# Side-chain changes in a nanobody against a Flavobacteriaceae PAS domain protein

The target is a PAS domain S-box-containing protein from Flavobacteriaceae.

Target sequence: MSEMKLYDKAAERFYRSKPLNCFPLLSHDFTCNYFDAFCEHFSDSSDLWQLSQVNNWDGFTERDKNSIKENLVVIVTDMNLKIVFASSNISDLTGYKKNEVIGRKPSMFQGSETSESVKNRIRTAVGQGRSFEETLINYKKNGSPYTCSIKGKPLFDKKGELVNFIAYERAVA

Starting nanobody, numbered sequentially like the target: QVQLQESGGGLVQAGGSLRLSCAASGSVSDFSGMGWYRQAPGKQREFVAISDGPFLDYAGSVKGRFTISRDNAKNTVYLQMNSLEPEDTAVYYCNVRANLKRYWGQGTQVTVSA

Computed backbone of the complex, before any changes:
Amino acid sequence: MSEMKLYDKAAERFYRSKPLNCFPLLSHDFTCNYFDAFCEHFSDSSDLWQLSQVNNWDGFTERDKNSIKENLVVIVTDMNLKIVFASSNISDLTGYKKNEVIGRKPSMFQGSETSESVKNRIRTAVGQGRSFEETLINYKKNGSPYTCSIKGKPLFDKKGELVNFIAYERAVA
Amino acid sequence: QVQLQESGGGLVQAGGSLRLSCAASGSVSDFSGMGWYRQAPGKQREFVAISDGPFLDYAGSVKGRFTISRDNAKNTVYLQMNSLEPEDTAVYYCNVRANLKRYWGQGTQVTVSA
Repeated sequence: MSEMKLYDKAAERFYRSKPLNCFPLLSHDFTCNYFDAFCEHFSDSSDLWQLSQVNNWDGFTERDKNSIKENLVVIVTDMNLKIVFASSNISDLTGYKKNEVIGRKPSMFQGSETSESVKNRIRTAVGQGRSFEETLINYKKNGSPYTCSIKGKPLFDKKGELVNFIAYERAVA
Repeated sequence: QVQLQESGGGLVQAGGSLRLSCAASGSVSDFSGMGWYRQAPGKQREFVAISDGPFLDYAGSVKGRFTISRDNAKNTVYLQMNSLEPEDTAVYYCNVRANLKRYWGQGTQVTVSA
């Protein structure tokens, strides 16, 4: 897989080292769809683990590793808040495929009804390297609003440098 | 800046319990993450547990035996360690996050005898 939009150092290394998906691009029936969904979860978990190794993350826990299995949308950004990883189920949440969000900022999901006070709290937490939990109105690719629950935290490397932010998202009623 | 006061370590027989405490103070009043790491002799420091806003996580080797809790009013994190095993012997370090930095305590020794 080649993504010309992925210019971040970690993202480039990550995608170049990505292992092959466990099922080729052949499509047959709903059994293949079932298998494709399973392979996407495995590939996302492998990609996230590889990203953790490339960035030398400290405190990347088993709960973090298992978040994809719990059907959470996982987004990782660099220090400029550009998305360097998104789990494949982001398309179910947002309507964007993951290759459409890589290199862009999470503000791409916001819109006219997204609360300014919530945006300010998230901005403040990110600027201070703090974790946060918020609920806000986001917008799908087709423009439809949805209520999004977001939990985010900073990721430090083993030298103590802040290197990434990770967020876990889901739609709520 | 940030000062960390650790307590609660000591010697205990296998199967016993200890409760570690770490009080954080200083010029920073908002600590987003507080947790514990440990380092056994000759080994690298490893993650034990963290309480960081909505996140509460444990290392697999201690899950079910250790419980982390916080008192945010006192900026204090606790680690209740039950069913201790000799493999839990290590220096336990408090770790807190504030102002884009991580701060470490001096460590408290936990020794679990067979």

No binding measurements went into this account, and every structure and outcome is a prediction.

## CDR1 and CDR2 at the target's charged residues

The first candidate carried Asp30→Ser in the binder's CDR1, where the aspartate formed a salt bridge with target Arg130. The change was predicted to be neutral, so the starting design remained the running best. Serine hydrogen-bonded to the same arginine, which suggests that a small polar side chain could stand in for the charge here.

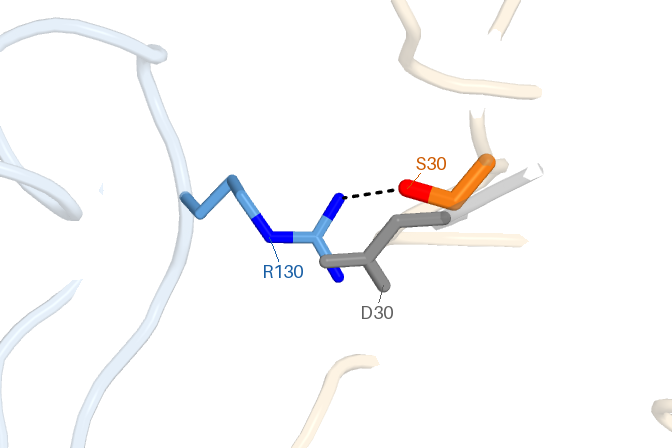
Asp30→Ser beside target Arg130, with the old side chain in gray, the new one in orange and the target in blue. Dashes in these pictures mark polar contacts in a single prediction; a bond that most other predictions lack is treated as absent in the text.

Asp57→Arg reversed a charge in CDR2. The aspartate had packed against target Thr61 and Arg63 and made salt bridges to Arg63 and Lys153, although it also lay near the target's acidic Asp64. This candidate ranked lower and was dropped. Arginine paired with Asp64 and hydrogen-bonded to the backbone of target Gly59, while binder Tyr37 gained a hydrogen bond to target Asp58. Those gains apparently did not make up for losing the original salt bridges and placing a positive charge near Lys153.

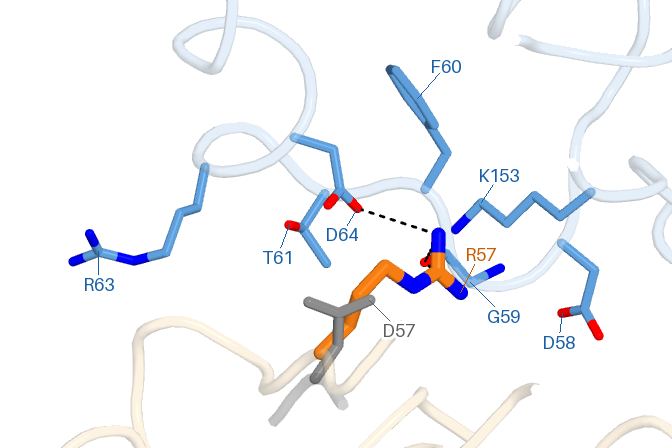
Asp57→Arg among target residues including Gly59, Thr61, Arg63, Asp64 and Lys153.

## The binder's loops along target residues 130–133

Gly53→Asp added a side chain at a CDR2 position that had no consistent contact with the target. It ranked higher and became the running best. The aspartate only grazed target Ser131 and Phe132, so direct contacts explain little. Glycine is unusually flexible, and replacing it may have steadied the loop.

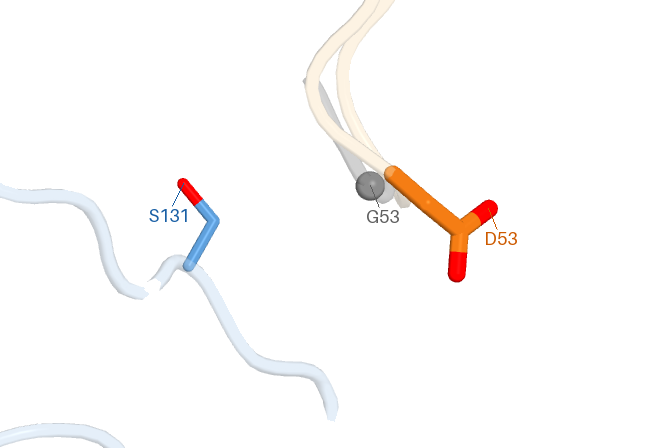
Gly53→Asp near target Ser131.

One position earlier, Asp52→Tyr replaced a residue that hydrogen-bonded to target Ser131. Predicted affinity was far lower than for the running best, and no reliable binding arrangement emerged. A bulky ring probably could neither fit the space used by the short carboxylate nor reproduce its hydrogen bond.

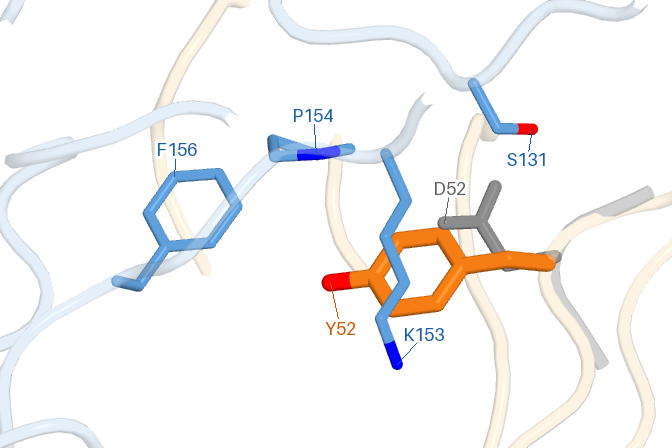
Asp52→Tyr with target Ser131, Lys153, Pro154 and Phe156.

In CDR1, Ser32→Lys put a long, basic side chain where serine had rested against target Arg130. The result was a much poorer predicted binder, which could not be placed on the target with confidence. Crowding or repulsion from the arginine could have been responsible, and this candidate alone could not separate the two.

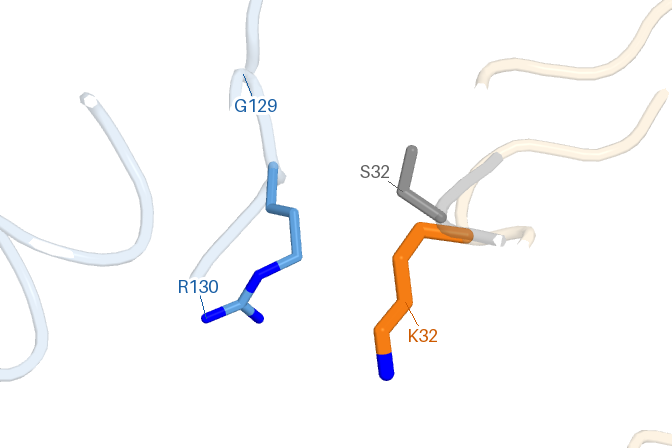
Ser32→Lys next to target Gly129 and Arg130.

Asp53→Arg reversed the charge of the newly added aspartate, which lay at the fringe of target Ser131 and Phe132. The candidate ranked about level with the running best, and Asp53 stayed. Arginine brushed the same residues just as lightly, while binder Pro54 lost its packing against Ser131. Since opposite charges did about equally well, the earlier gain probably owed more to replacing glycine than to adding an acid.

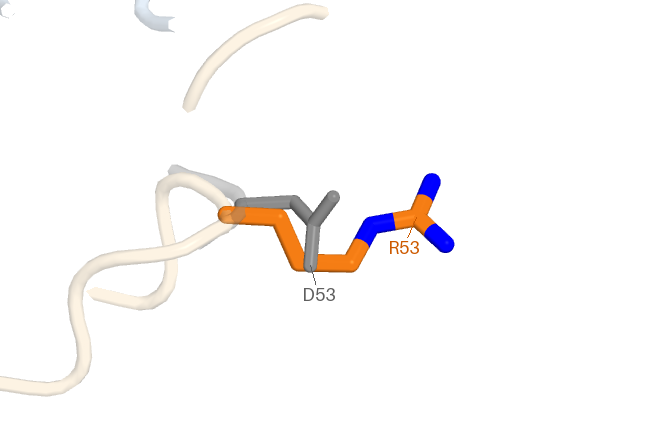
Asp53→Arg, with no target residue close enough to be drawn.

Phe31→Glu exchanged a CDR1 ring that made only glancing contact with target Arg130 for an acid. This was predicted to be neutral and was not carried forward. Glutamate packed against Arg130 and formed a salt bridge with it, but binder Asp30 lost its own bridge and Ser32 lost its packing there. The arginine seems simply to have changed partners, with no net benefit.

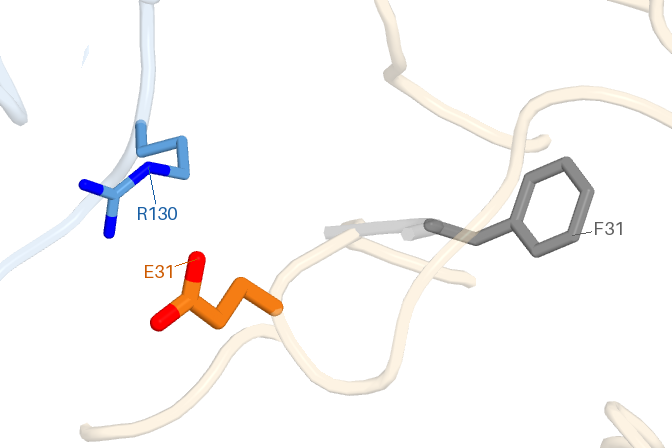
Phe31→Glu at target Arg130, with the old binder laid onto the new pose.

## CDR2 at the target's strands, and CDR1 beside Arg130

Phe55→Ser removed a CDR2 ring that lay against target Arg63, Ser131, Lys151, Gly152, Lys153 and Tyr168. It ranked far worse, and the modelling gave no dependable complex. A phenyl ring can sit closely over a glycine and against the nonpolar stems of lysine and arginine. Serine was presumably much too small to cover that surface.

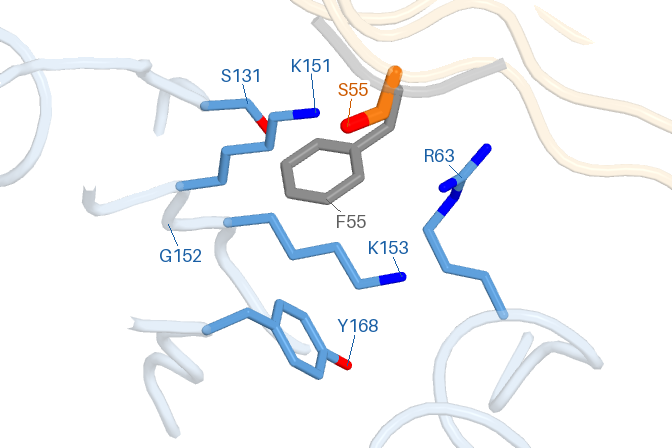
Phe55→Ser with target Arg63, Ser131, Lys151, Gly152, Lys153 and Tyr168, the variant laid onto the earlier design's pose.

Phe31→Tyr added a hydroxyl to the CDR1 ring that skimmed target Arg130. The change was predicted to be beneficial, and the running best now carried Phe31→Tyr/Gly53→Asp. Tyrosine touched Arg130 just as lightly, and binder Pro54 stopped packing against target Ser131, so the contacts do not account for the improvement.

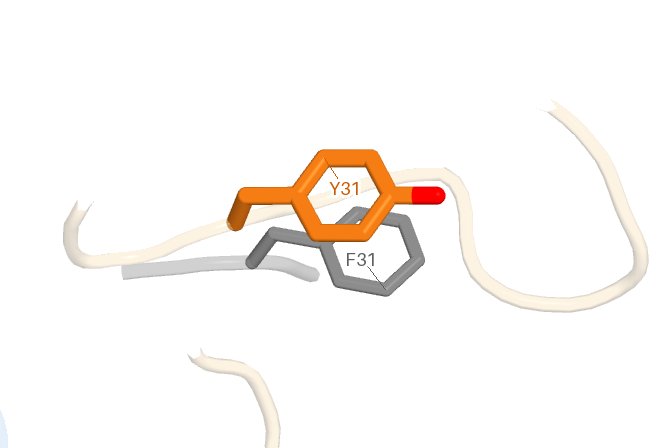
Phe31→Tyr, with no target residue near enough to be shown.

Ser32→Arg again replaced the small residue lying against target Arg130. This candidate ranked far below the running best, and its position on the target was uncertain. Like lysine, arginine is both long and positive, so size and charge remained equally plausible explanations.

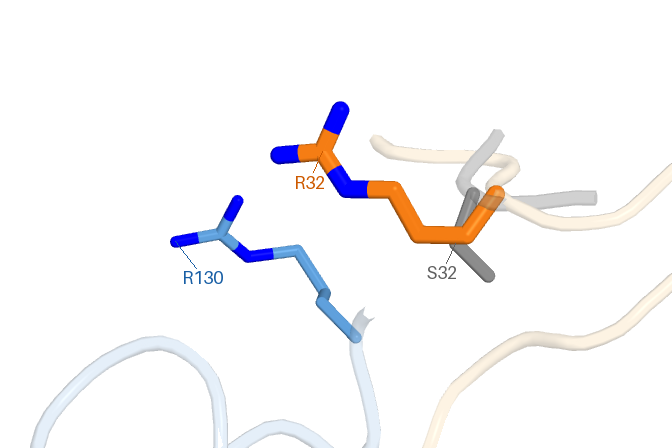
Ser32→Arg beside target Arg130.

## CDR3 at target Phe156

Arg97→Phe changed a CDR3 residue that packed against target Phe156. Predicted affinity fell sharply, and no convincing complex was obtained. Two aromatic rings might seem a natural match, but arginine offers a flexible stem and a flat, charged tip that can lie against a ring. The shorter, stiffer phenylalanine may have been unable to take its place, or may have disturbed the loop.

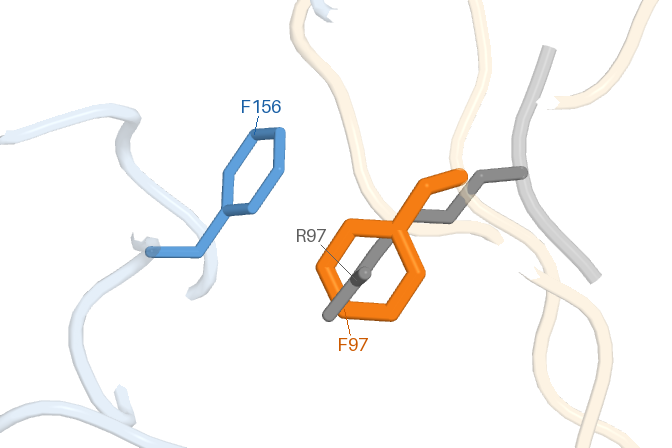
Arg97→Phe next to target Phe156.

## Side-chain shape in CDR1 and CDR2

Phe55→Val put a smaller hydrophobic residue in place of the ring that spanned target Arg63, Ser131, Lys151 through Lys153 and Tyr168. It was a far poorer predicted binder. The nanobody adopted a different pose, with valine against target Ser131, Phe132 and Glu133. Taken with the serine result, this suggests that the original site needed a broad side chain and that hydrophobicity alone was insufficient.

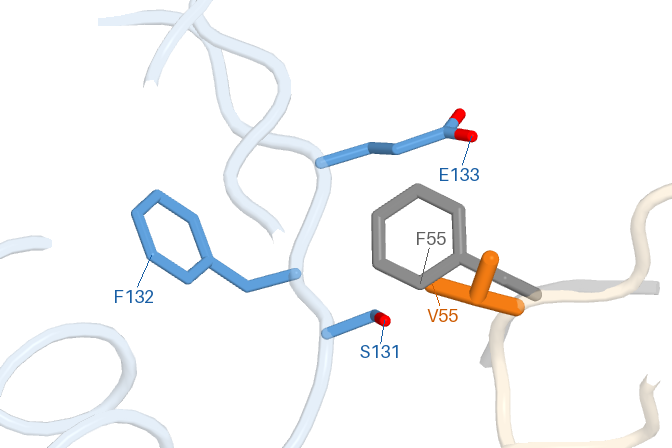
Phe55→Val with target Ser131, Phe132 and Glu133, the old binder laid onto the new pose.

With Asp30→Thr, the CDR1 aspartate that paired with target Arg130 gave way to a branched hydroxyl side chain. The candidate ranked worse and was set aside. Threonine made no lasting contact with the target. Elsewhere, binder Phe55 lost its packing on target Arg63, while binder Arg102 gained packing on target Phe156. Serine, tried on the starting design, had kept a hydrogen bond to Arg130, so the likely problem was losing that contact altogether, perhaps because threonine's methyl group restricted its orientation.

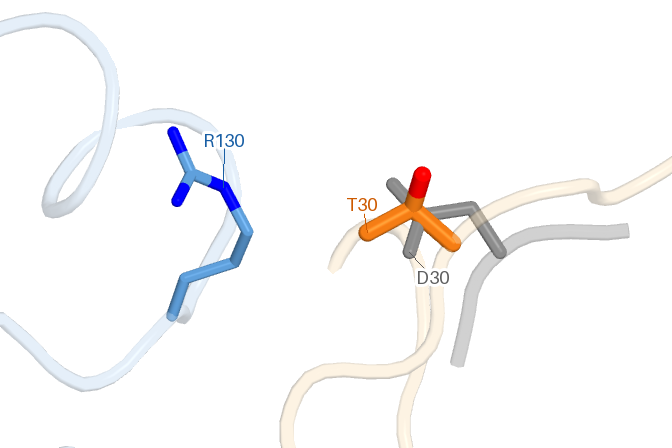
Asp30→Thr near target Arg130.

Ser32→Glu placed an acid where serine packed on the target's positively charged Arg130. It was predicted to be strongly deleterious, and no trustworthy binding mode was found. Lysine, arginine and glutamate had now all done badly here despite their differing charges. Their shared feature is length, which points to a position with little room.

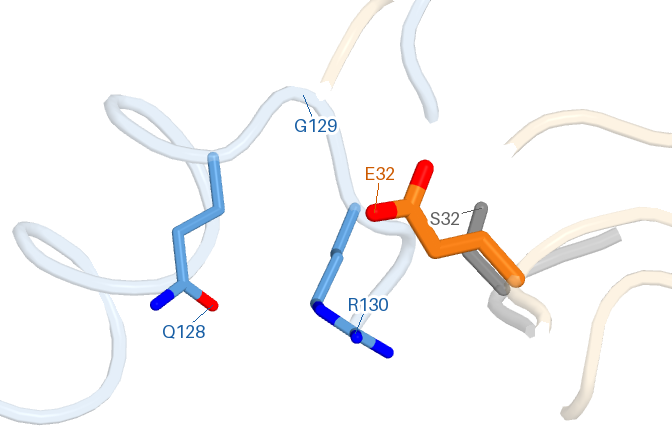
Ser32→Glu with target Gln128, Gly129 and Arg130.

Pro54→Val altered the CDR2 residue that packed against target Phe132, Glu133 and Lys151. Predicted affinity was higher, and this candidate became the running best. Valine kept those contacts and restored packing against target Ser131, while neighboring binder Asp53 formed a salt bridge with target Arg130. Removing proline's backbone constraint may have let the loop settle more closely along the strand, with a compact nonpolar side chain still covering the site.

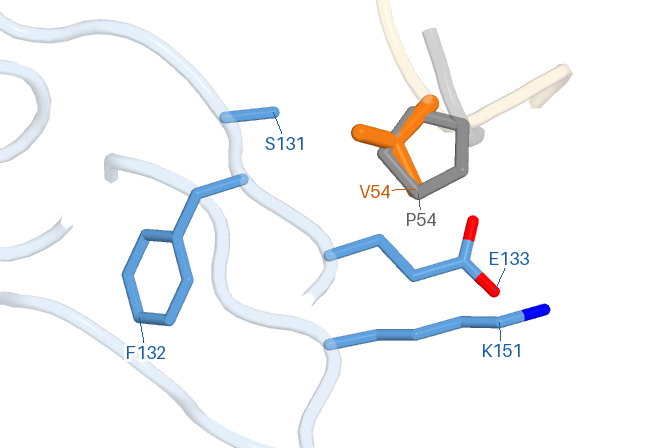
Pro54→Val against target Ser131, Phe132, Glu133 and Lys151.

Phe55→Gln substituted a flexible polar side chain for the ring lying on target Arg63, Ser131, Lys151, Gly152, Lys153 and Tyr168. It ranked much lower and yielded no well-defined complex, so phenylalanine stayed. Glutamine has more reach than serine or valine, but like them it lacks a broad aromatic face, which is probably what this patch required.

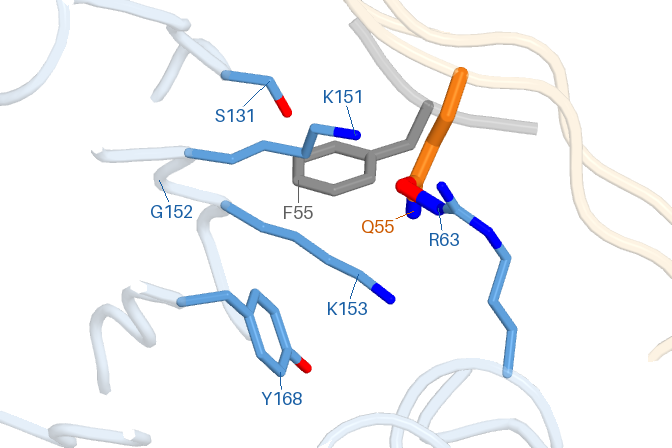
Phe55→Gln among target Arg63, Ser131, Lys151, Gly152, Lys153 and Tyr168.

## The overall best design

The best design carried Phe31→Tyr/Gly53→Asp/Pro54→Val. It ranked far higher than the starting nanobody, and its interface was predicted with confidence.

Final sequence: QVQLQESGGGLVQAGGSLRLSCAASGSVSDYSGMGWYRQAPGKQREFVAISDDVFLDYAGSVKGRFTISRDNAKNTVYLQMNSLEPEDTAVYYCNVRANLKRYWGQGTQVTVSA

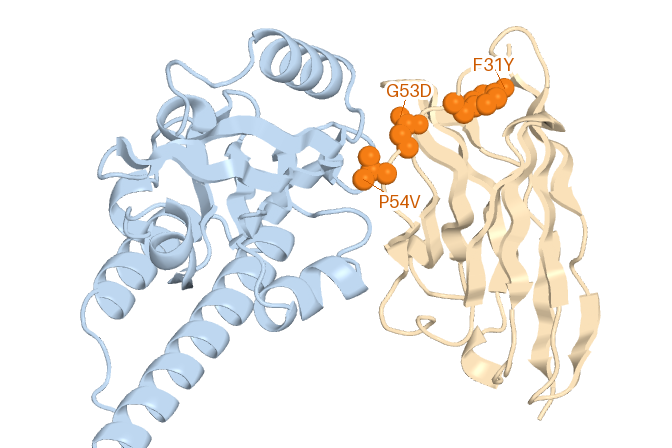
The whole final complex, with the target in pale blue, the binder in pale orange and the side chains that differ from the start as orange spheres.

## What this target wants from a binder

The predictions favor an interface built around CDR2. Binder position 55 did best with phenylalanine covering target Lys151, Gly152, Lys153 and Tyr168, and position 54 preferred valine to proline along target Ser131 through Glu133. Aspartate suited position 52, where it hydrogen-bonded to target Ser131, and position 57, where it paired with target Arg63 and Lys153. At position 53, aspartate outranked glycine, although its charge seemed unimportant when tested before Val54 was present.

Around target Arg130, the predictions favor a small residue at binder position 32 and one that keeps a polar contact at position 30, as aspartate and serine did. Tyrosine was preferred at position 31 for reasons the contacts left unclear. In CDR3, they favor keeping Arg97 against target Phe156.

Other contacts in the final model went untested. These included binder Tyr37 and Arg102 at target Asp58, binder Phe47 at target Gly59 and Thr61, and binder Asn99 and Leu100 at target Gln128.

The predictions argue against long side chains of either charge at binder position 32, smaller nonaromatic residues at 55, tyrosine at 52, phenylalanine at 97, arginine at 57 and threonine at 30. They also suggest judging a new salt bridge by what it displaces, since those made by Glu31 and Arg57 came at the expense of existing ones and brought no predicted gain.